How does a small helical protein grip a β-sheet whose surface mixes nonpolar side chains with charged ones? That is the problem posed by this site on a DUF4279 domain-containing protein from Ralstonia solanacearum, where any polar group a binder covers needs compensation for the water it loses. All structures and binding effects here are computed rather than measured.

The target sequence: MEGINNRMRISLTLSVRGDLLDPDQITTVLGVMPHVSRKKGELRVTGGGKEIVSRTGVWEWWSRDASEKFTLDEHVERIRHAFKDTQHLLSKLPGADTAWIDIHIVEGDGTYEVPSVSFVTSHRALLALSQLGLPLEVTIDVVPIDGERGADAGHQQP

The starting 64-residue minibinder: MSDLSEEFVEDFKKYLKKYGIDIAFAYFSKAILRIFFGDDDDEDEEEIEEIVEEELEKLYRKVQ

The predicted pose of the binder on its target:
């Protein structure tokens, strides 16, 4: 009934990294609260007690499926809206060494084989992404049939 | 996992209930990786993936 995108789950991330990045300054410049913010050198401890030192500053904002599933176009509209007054600044943020958009797609539910993945986006969404002035990364994960976990499949990432 | 926001935990719980463990782990693994490690050059990808899986399993047990 529904199109091929009915079973995929999508998230979209704006990621900003830099050795001199001050995440609080980025929040002020953009007027948008991040989901992840760290300065270079910030220490974190995992639940297992391992210490992780941030090798660079990080500022990230996410659009995730939550209580409702969004199409790719809807995720793009969410980032367009969130940064509508500041989109021209994303490619030149103070202290940023790099910035990019990541689209993460998860396909399948473990009950059937997924031979291929395809998705549709509109010309309007492509224009909106282009106007952010950032590189685009697309990451696709496929859930294997019959409950085989993706734990060993961490090597799927580029 | 006191470092994870209430919103993040609730999103994971809803995903887990609606779509099952395999989809929830796949969807949230990249977010967990970014929260704890980022995309920076890492010396031991196998250890990183083990830690990500451990954090996802802790999150799973927390929301049961």
């Amino acid at each position: 009934m529904e199109g091929i995108n009915n079973r995929m789950r999508i998230s979209l991330t704006l990621s900003v990294r830099g050795d001199l990045l001050d995440p609080d300054q980025i929040t002020t410049v953009l007027g948008v609260m991040p989901h992840v913010s760290r300065k270079k050198g910030e220490l974190r401890v995992t639940g297992g007690g391992k210490e992780i030192v941030s090798r660079t500053g990080v500022w990230e904002w996410w659009s995730r499926d939550a209580s409702e599933k969004f199409t790719l176009d809807e995720h793009v509209e969410r980032i367009r809206h969130a940064f509508k007054d500041t989109q021209h600044l994303l490619s030149k943020l103070p202290g940023a060494d790099t910035a990019w958009i990541d689209i993460h797609i998860v396909e399948g539910d473990g009950t059937y084989e997924v031979p291929s993945v395809s998705f549709v986006t509109s010309h309007r969404a492509l224009l909106a992404l282009s106007q952010l002035g950032l590189p685009l990364e697309v990451t696709i994960d496929v859930v294997p049939i019959d409950g085989e976990r993706g734990a060993d499949a961490g090597h799927q990432q580029p | 996992m006191s470092d994870l926001s209430e919103e993040f935990v609730e999103d994971f719980k809803k995903y887990l209930k609606k779509y099952g463990i395999d989809i929830a782990f796949a969807y949230f693994s990249k977010a967990i990786l970014r929260i704890f490690f980022g995309d920076d050059d890492d010396e031991d990808e196998e250890e990183i993936e083990e830690i990500v899986e451990e954090e996802l399993e802790k999150l799973y047990r927390k929301v049961q």

Each round mutates the reference, the best binder so far, and mutations carry forward only when the variant improves on it.

## Round 1: Ala31 and Ile35

Ala31→Ile and Ile35→Trp enlarge two helix 2 residues that rest on target Trp62. True or false: this variant is predicted to bind less tightly than the starting design?

True, and it has no reliable docked position. Crowding around the target's tryptophan is plausible, but neither mutation can be blamed alone.

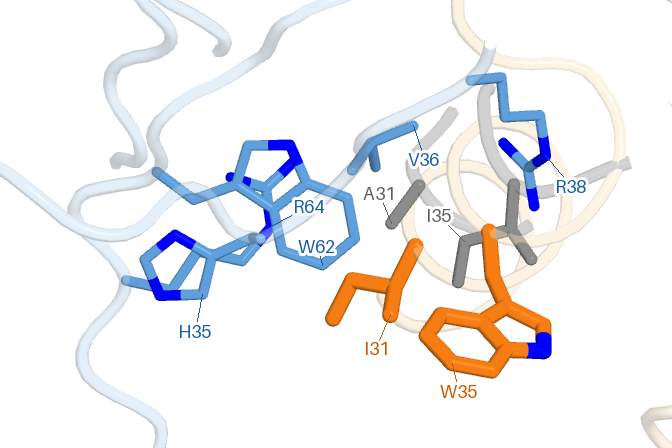
Ala31→Ile and Ile35→Trp near target Arg38, Trp62 and Arg64, with old side chains gray, new ones orange and target residues blue. Each close-up shows one of several predicted models, with close polar atoms joined by dashes; a bond that most other predictions lack is treated as absent in the text.

## Round 2: Ile21 and Ala31

Ile21→Lys changes a helix 2 residue with no lasting target contact, while Ala31→Phe puts a ring where alanine meets target Trp62. How does predicted affinity compare?

The variant outperforms the reference and replaces it. Lys21 stays unengaged, but Phe31 reaches target Ser11, Trp62 and Arg64. The ring probably fills space that alanine leaves empty, though this round cannot separate the two mutations.

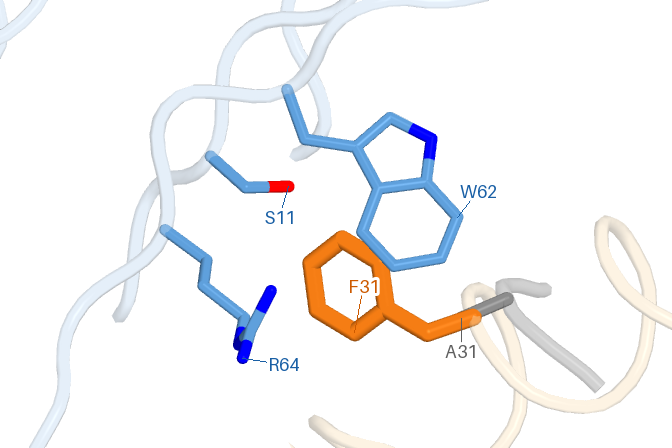
Ala31→Phe beside target Ser11, Trp62 and Arg64.

## Round 3: Glu7

Glu7, in helix 1, only grazes target Arg64. Could Glu7→Tyr give a tighter hold?

No, the modelled hold stays similar. Tyrosine merely brushes the same arginine, suggesting a peripheral position.

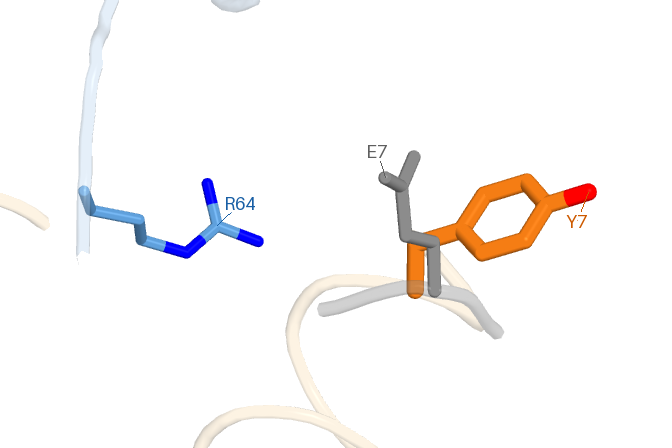
Glu7→Tyr near target Arg64.

## Round 4: Asp22 and Phe31

Asp22→Trp alters an unengaged helix 2 residue, and Phe31→Thr removes the ring lying on target Ser11, Trp62 and Arg64. True or false: predicted binding weakens?

True, by a wide margin, and no convincing complex emerges. The missing ring is a likely cause, although the added tryptophan may contribute.

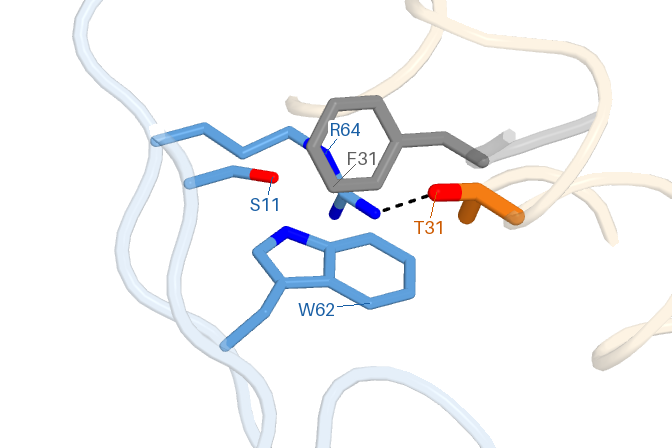
Phe31→Thr beside target Ser11, Trp62 and Arg64.

## Round 5: Tyr27

Tyr27, in helix 2, nestles against target Arg9, Ile10, Ser11, Arg64 and Asp65, hydrogen-bonding to the backbones of Ile10 and Asp65. How does Tyr27→Leu compare?

Its predicted affinity falls far short, and its placement becomes uncertain. Leucine presumably lacks the reach, and it has no hydroxyl to offer those backbone groups.

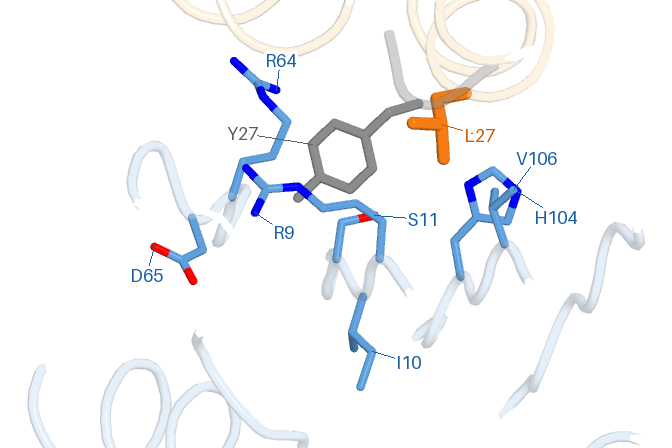
Tyr27→Leu among target Arg9, Ile10, Ser11, Arg64 and Asp65.

## Round 6: Phe8

Phe8, in helix 1, leans on target Trp62 and Arg64. Could Phe8→Arg tighten the grip?

No, the computed grip is much looser, with no dependable binding arrangement. Trading a nonpolar ring for a positive charge beside the target's arginine probably costs packing and adds repulsion.

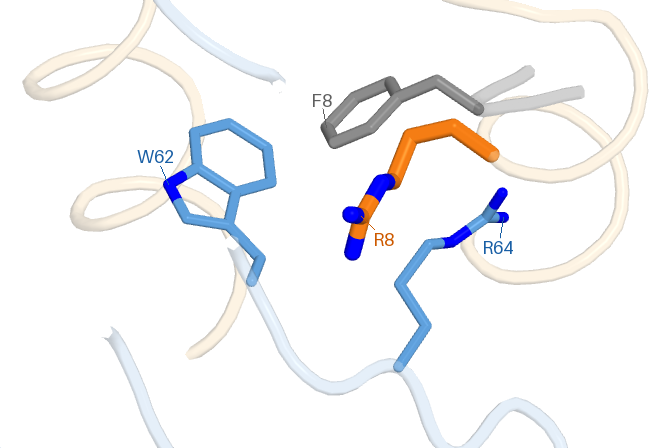
Phe8→Arg beside target Trp62 and Arg64.

## Round 7: Tyr19 and Tyr27

Tyr19→Trp enlarges a helix 1 ring touching target Arg9, while Tyr27→Ser shortens the residue bonded to target Ile10 and Asp65. True or false: the variant is expected to bind less tightly?

True. Trp19 touches target Arg9 and Glu68, but Ser27 loses the backbone hydrogen bonds and only skims the surface. Its hydroxyl probably cannot reach, though either mutation could contribute.

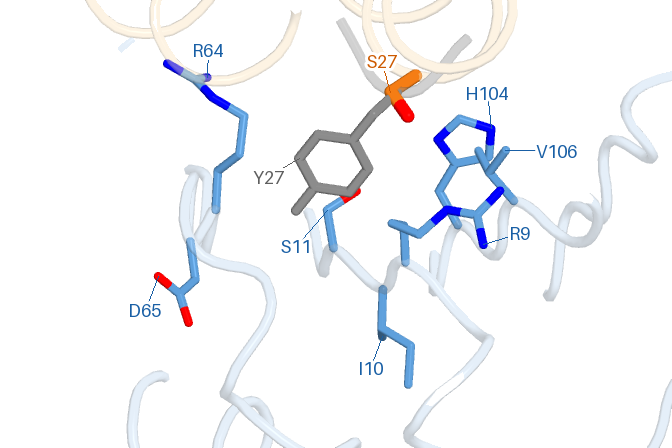
Tyr27→Ser among target Arg9, Ile10, Asp65, His104 and Val106.

## Round 8: Phe28

Phe28, in helix 2, makes only glancing contact with target Arg64. Where does Phe28→Thr leave predicted affinity?

Short of the reference. Threonine has no lasting target contact, and binder Tyr27 stops packing against Arg64. Phe28 may therefore brace the neighbouring interface residues.

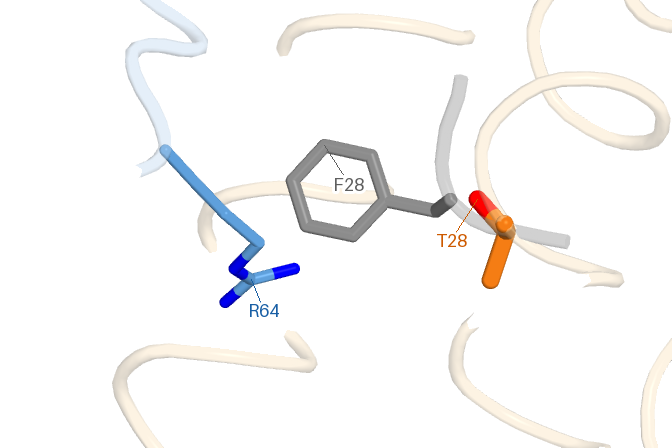
Phe28→Thr near target Arg64.

## Round 9: Glu47

Glu47, in helix 3, forms a salt bridge with target Lys50. Could Glu47→Asp strengthen the hold?

No, the predicted hold is about the same. Aspartate keeps the bridge, probably because the flexible lysine can accommodate a shorter partner.

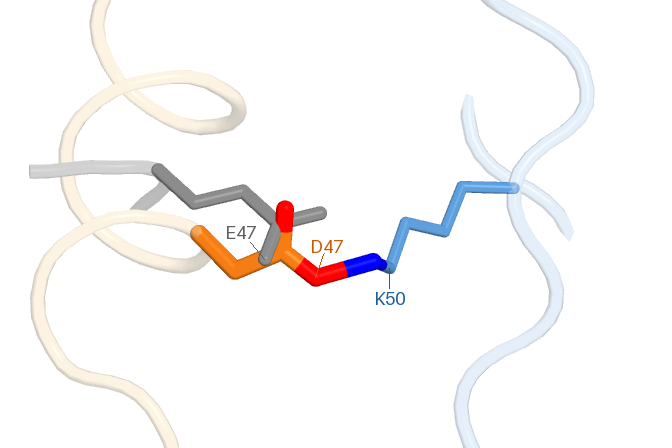
Glu47→Asp beside target Lys50.

## Round 10: Phe31

Phe31→Leu puts a branched hydrocarbon in place of the ring spanning target Ser11, Trp62 and Arg64. True or false: modelled binding is weaker?

True. Leucine retains only the Trp62 contact. Being nonpolar seems insufficient here, and this single mutation points to the value of a broad, flat ring.

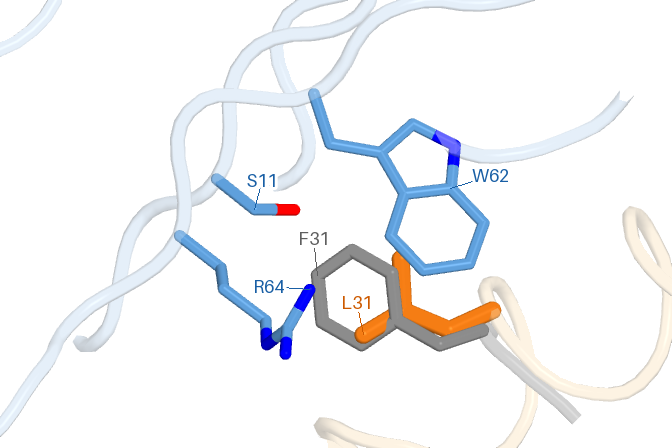
Phe31→Leu beside target Ser11, Trp62 and Arg64.

## Round 11: Asp22

Asp22→Asn removes a negative charge from a helix 2 position with no regular target partner. How does the variant compare?

It beats the reference in predicted affinity and is carried forward. Asn22 lightly touches target Asp109 and Asp146, so relief of charge repulsion is a likelier explanation than added packing.

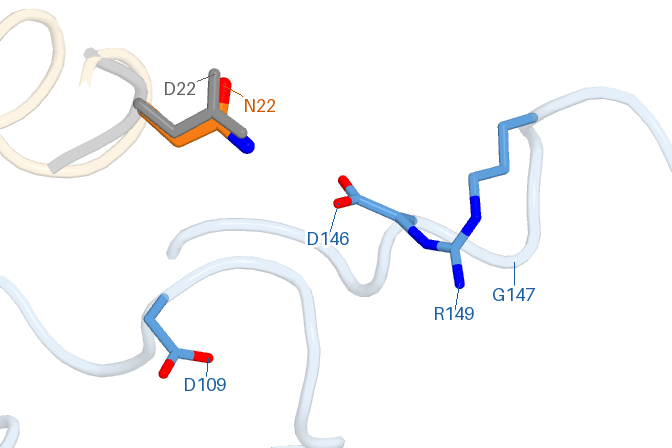
Asp22→Asn near target Asp109, Asp146 and Arg149.

## Round 12: Asp11 and Phe28

Asp11, in helix 1, forms a salt bridge with target Arg64, against which binder Phe28 now also rests. Could Asp11→Tyr with Phe28→Leu give a tighter hold?

No, the expected hold is far looser, and the binder cannot be placed reliably. Losing both an acid and a ring around that arginine may be responsible, in unknown shares.

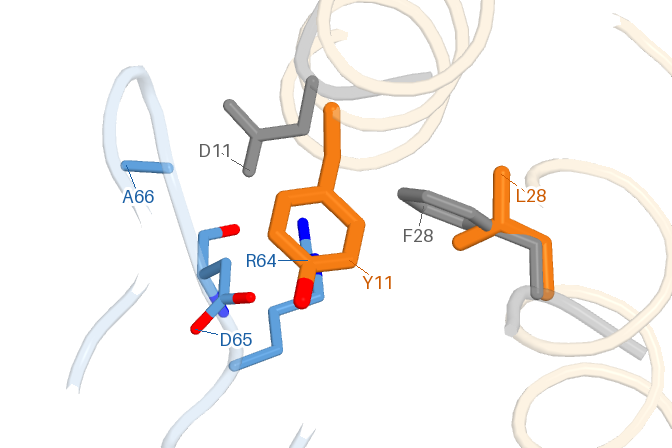
Asp11→Tyr and Phe28→Leu, overlaid on the earlier design's pose, near target Arg64, Asp65 and Ala66.

## Round 13: Phe31 and Glu47

Phe31→Lys replaces the ring on target Ser11, Trp62 and Arg64, and Glu47→Lys reverses the charge paired with target Lys50. True or false: predicted affinity drops?

True. Lys31 keeps only Trp62, and Lys47 scarcely meets Lys50. Each mutation brings positive charge near a basic target residue, so either could be at fault.

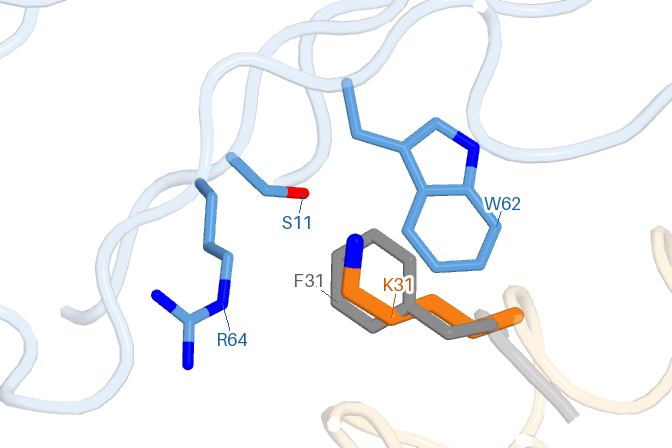
Phe31→Lys beside target Ser11, Trp62 and Arg64.

## Round 14: Ile23

Ile23, in helix 2, sits against target Asp109. How does Ile23→Tyr measure up?

It trails the reference in computed affinity, despite adding contacts with target Arg7, Arg9 and Gly108, including a hydrogen bond to the Arg7 backbone. Binder Tyr15 loses a hydrogen bond to target Asp65, and binder Tyr27 loses packing there, so the larger residue may unsettle more valuable interactions.

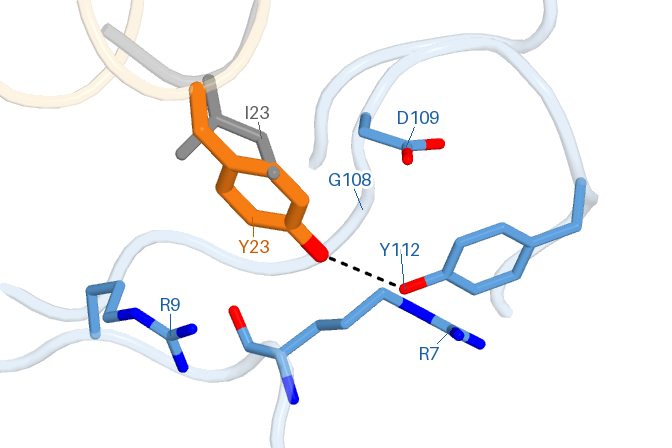
Ile23→Tyr among target Arg7, Arg9, Gly108 and Asp109.

## Round 15: Tyr19 and Ala26

Tyr19 now lies against target Arg9 and Lys69, while Ala26, in helix 2, touches target Val106. Could Tyr19→Asp with Ala26→Ser improve the grip?

No, the modelled grip stays similar. Asp19 forms salt bridges with both basic residues, and Ser26 brushes Val106 and its surroundings. Charge pairing may simply offset lost packing.

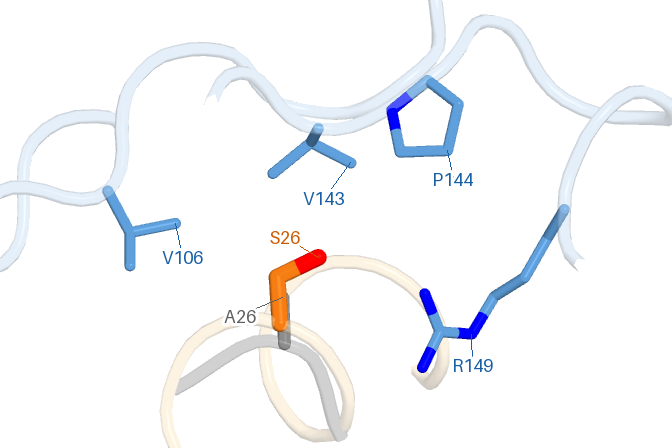
Ala26→Ser near target Val106, Val143, Pro144 and Arg149.

## Round 16: Arg34

Arg34, in helix 2, hydrogen-bonds to target Thr13 and forms salt bridges with target Glu60 and Asp102. True or false: Arg34→Ser is predicted to bind less tightly?

False; predicted binding is tighter, and this becomes the reference. Ser34 hydrogen-bonds to Glu60 and keeps a backbone hydrogen bond to target Arg38. The contacts alone do not explain the gain, but confining and dehydrating arginine may cost more than its bridges repay.

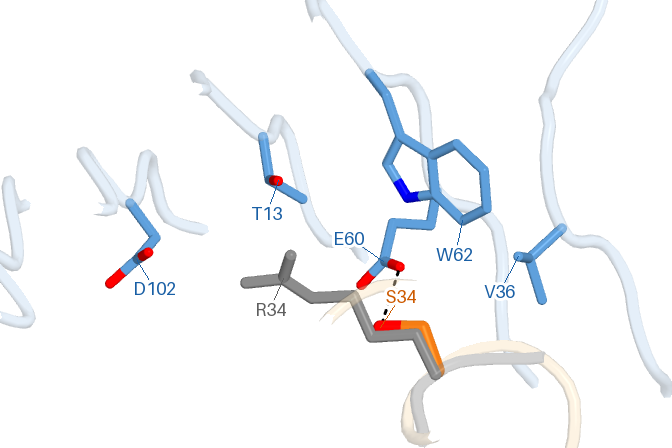
Arg34→Ser among target Thr13, Glu60, Trp62 and Asp102.

## Round 17: Tyr27

Tyr27→Glu substitutes an acid for the ring that reaches the backbones of target Ile10 and Asp65. How does expected affinity compare?

It falls short of the reference. Glu27 makes only faint contacts and neither backbone hydrogen bond, suggesting that a flexible polar group cannot replace tyrosine's ring and hydroxyl.

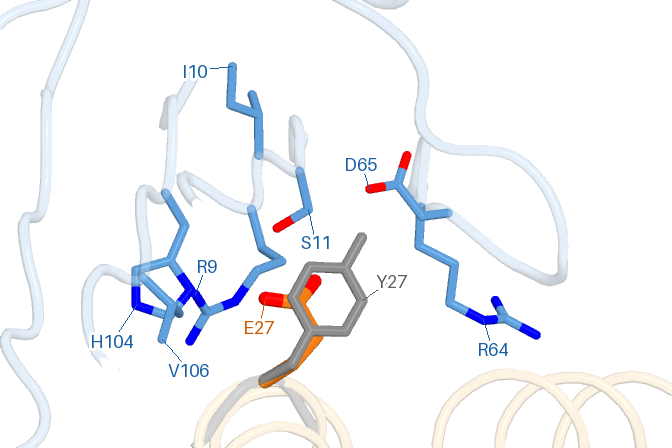
Tyr27→Glu among target Arg9, Ile10, Ser11, His104 and Val106.

## Round 18: Glu43 and Lys58

Glu43, in a binder loop, currently lacks a steady partner, while Lys58, in helix 3, touches target Gly47 and hydrogen-bonds to its backbone. Could Glu43→Tyr with Lys58→Leu tighten the hold?

Yes, the predicted hold is tighter, and both are kept. Tyr43 hydrogen-bonds to the backbone of target Glu51, Leu58 rests on Gly47, and binder Asp39 gains a salt bridge with target Arg17. A better-seated loop may help, though neither mutation is tested alone.

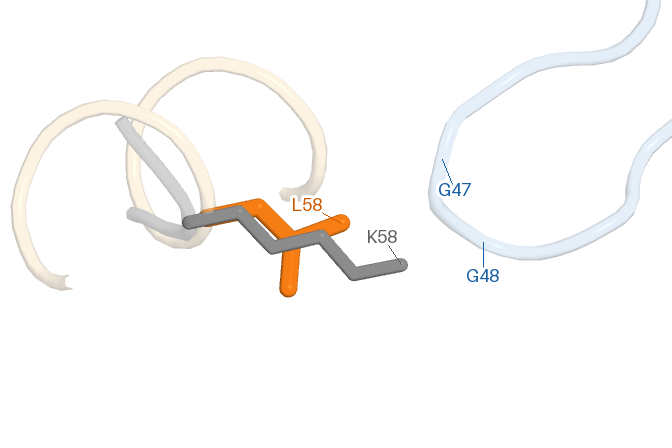
Lys58→Leu beside target Gly47 and Gly48.

## What this target wants

The best design carries Ile21→Lys, Asp22→Asn, Ala31→Phe, Arg34→Ser, Glu43→Tyr and Lys58→Leu. It is predicted to bind far better than the starting design, with a confidently modelled interface.

Its sequence: MSDLSEEFVEDFKKYLKKYGKNIAFAYFSKFILSIFFGDDDDYDEEEIEEIVEEELELLYRKVQ

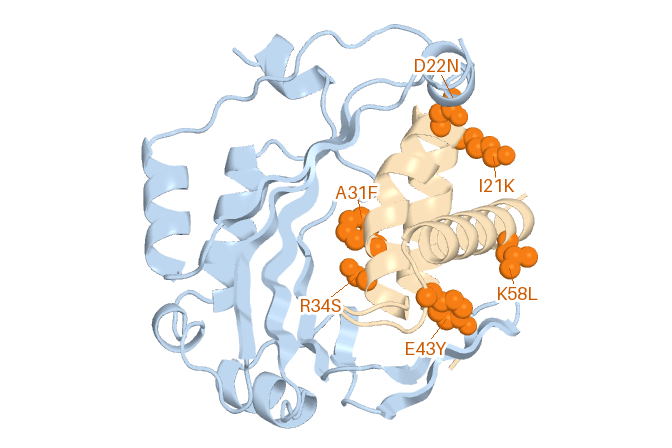
The final complex, with the target pale blue, the binder pale orange and side chains that differ from the start as orange spheres.

The predictions favor an aromatic centre on the binder: Phe8 and Phe31 against target Trp62, Phe28 as a likely support, and Tyr27 reaching the backbones of target Ile10 and Asp65. Around it, they favor neutral polar residues, with Asn22 near target Asp109 and a small Ser34 beside target Glu60.

Farther out, the favored design pairs binder Asp11, Asp39 and Asp42 with target Arg64, Arg17 and Arg55. Nonpolar binder residues Phe36, Phe37, Ile51 and Leu58 cover the target stretch from Thr46 to Ile52, where binder Tyr43 adds a hydrogen bond, though these contacts are not tested individually.

The predictions argue against shrinking or charging the central rings, placing an acid at binder position 22, or putting a bulky ring at position 23. Extra contacts appear to be worth little if they disturb the aromatic centre.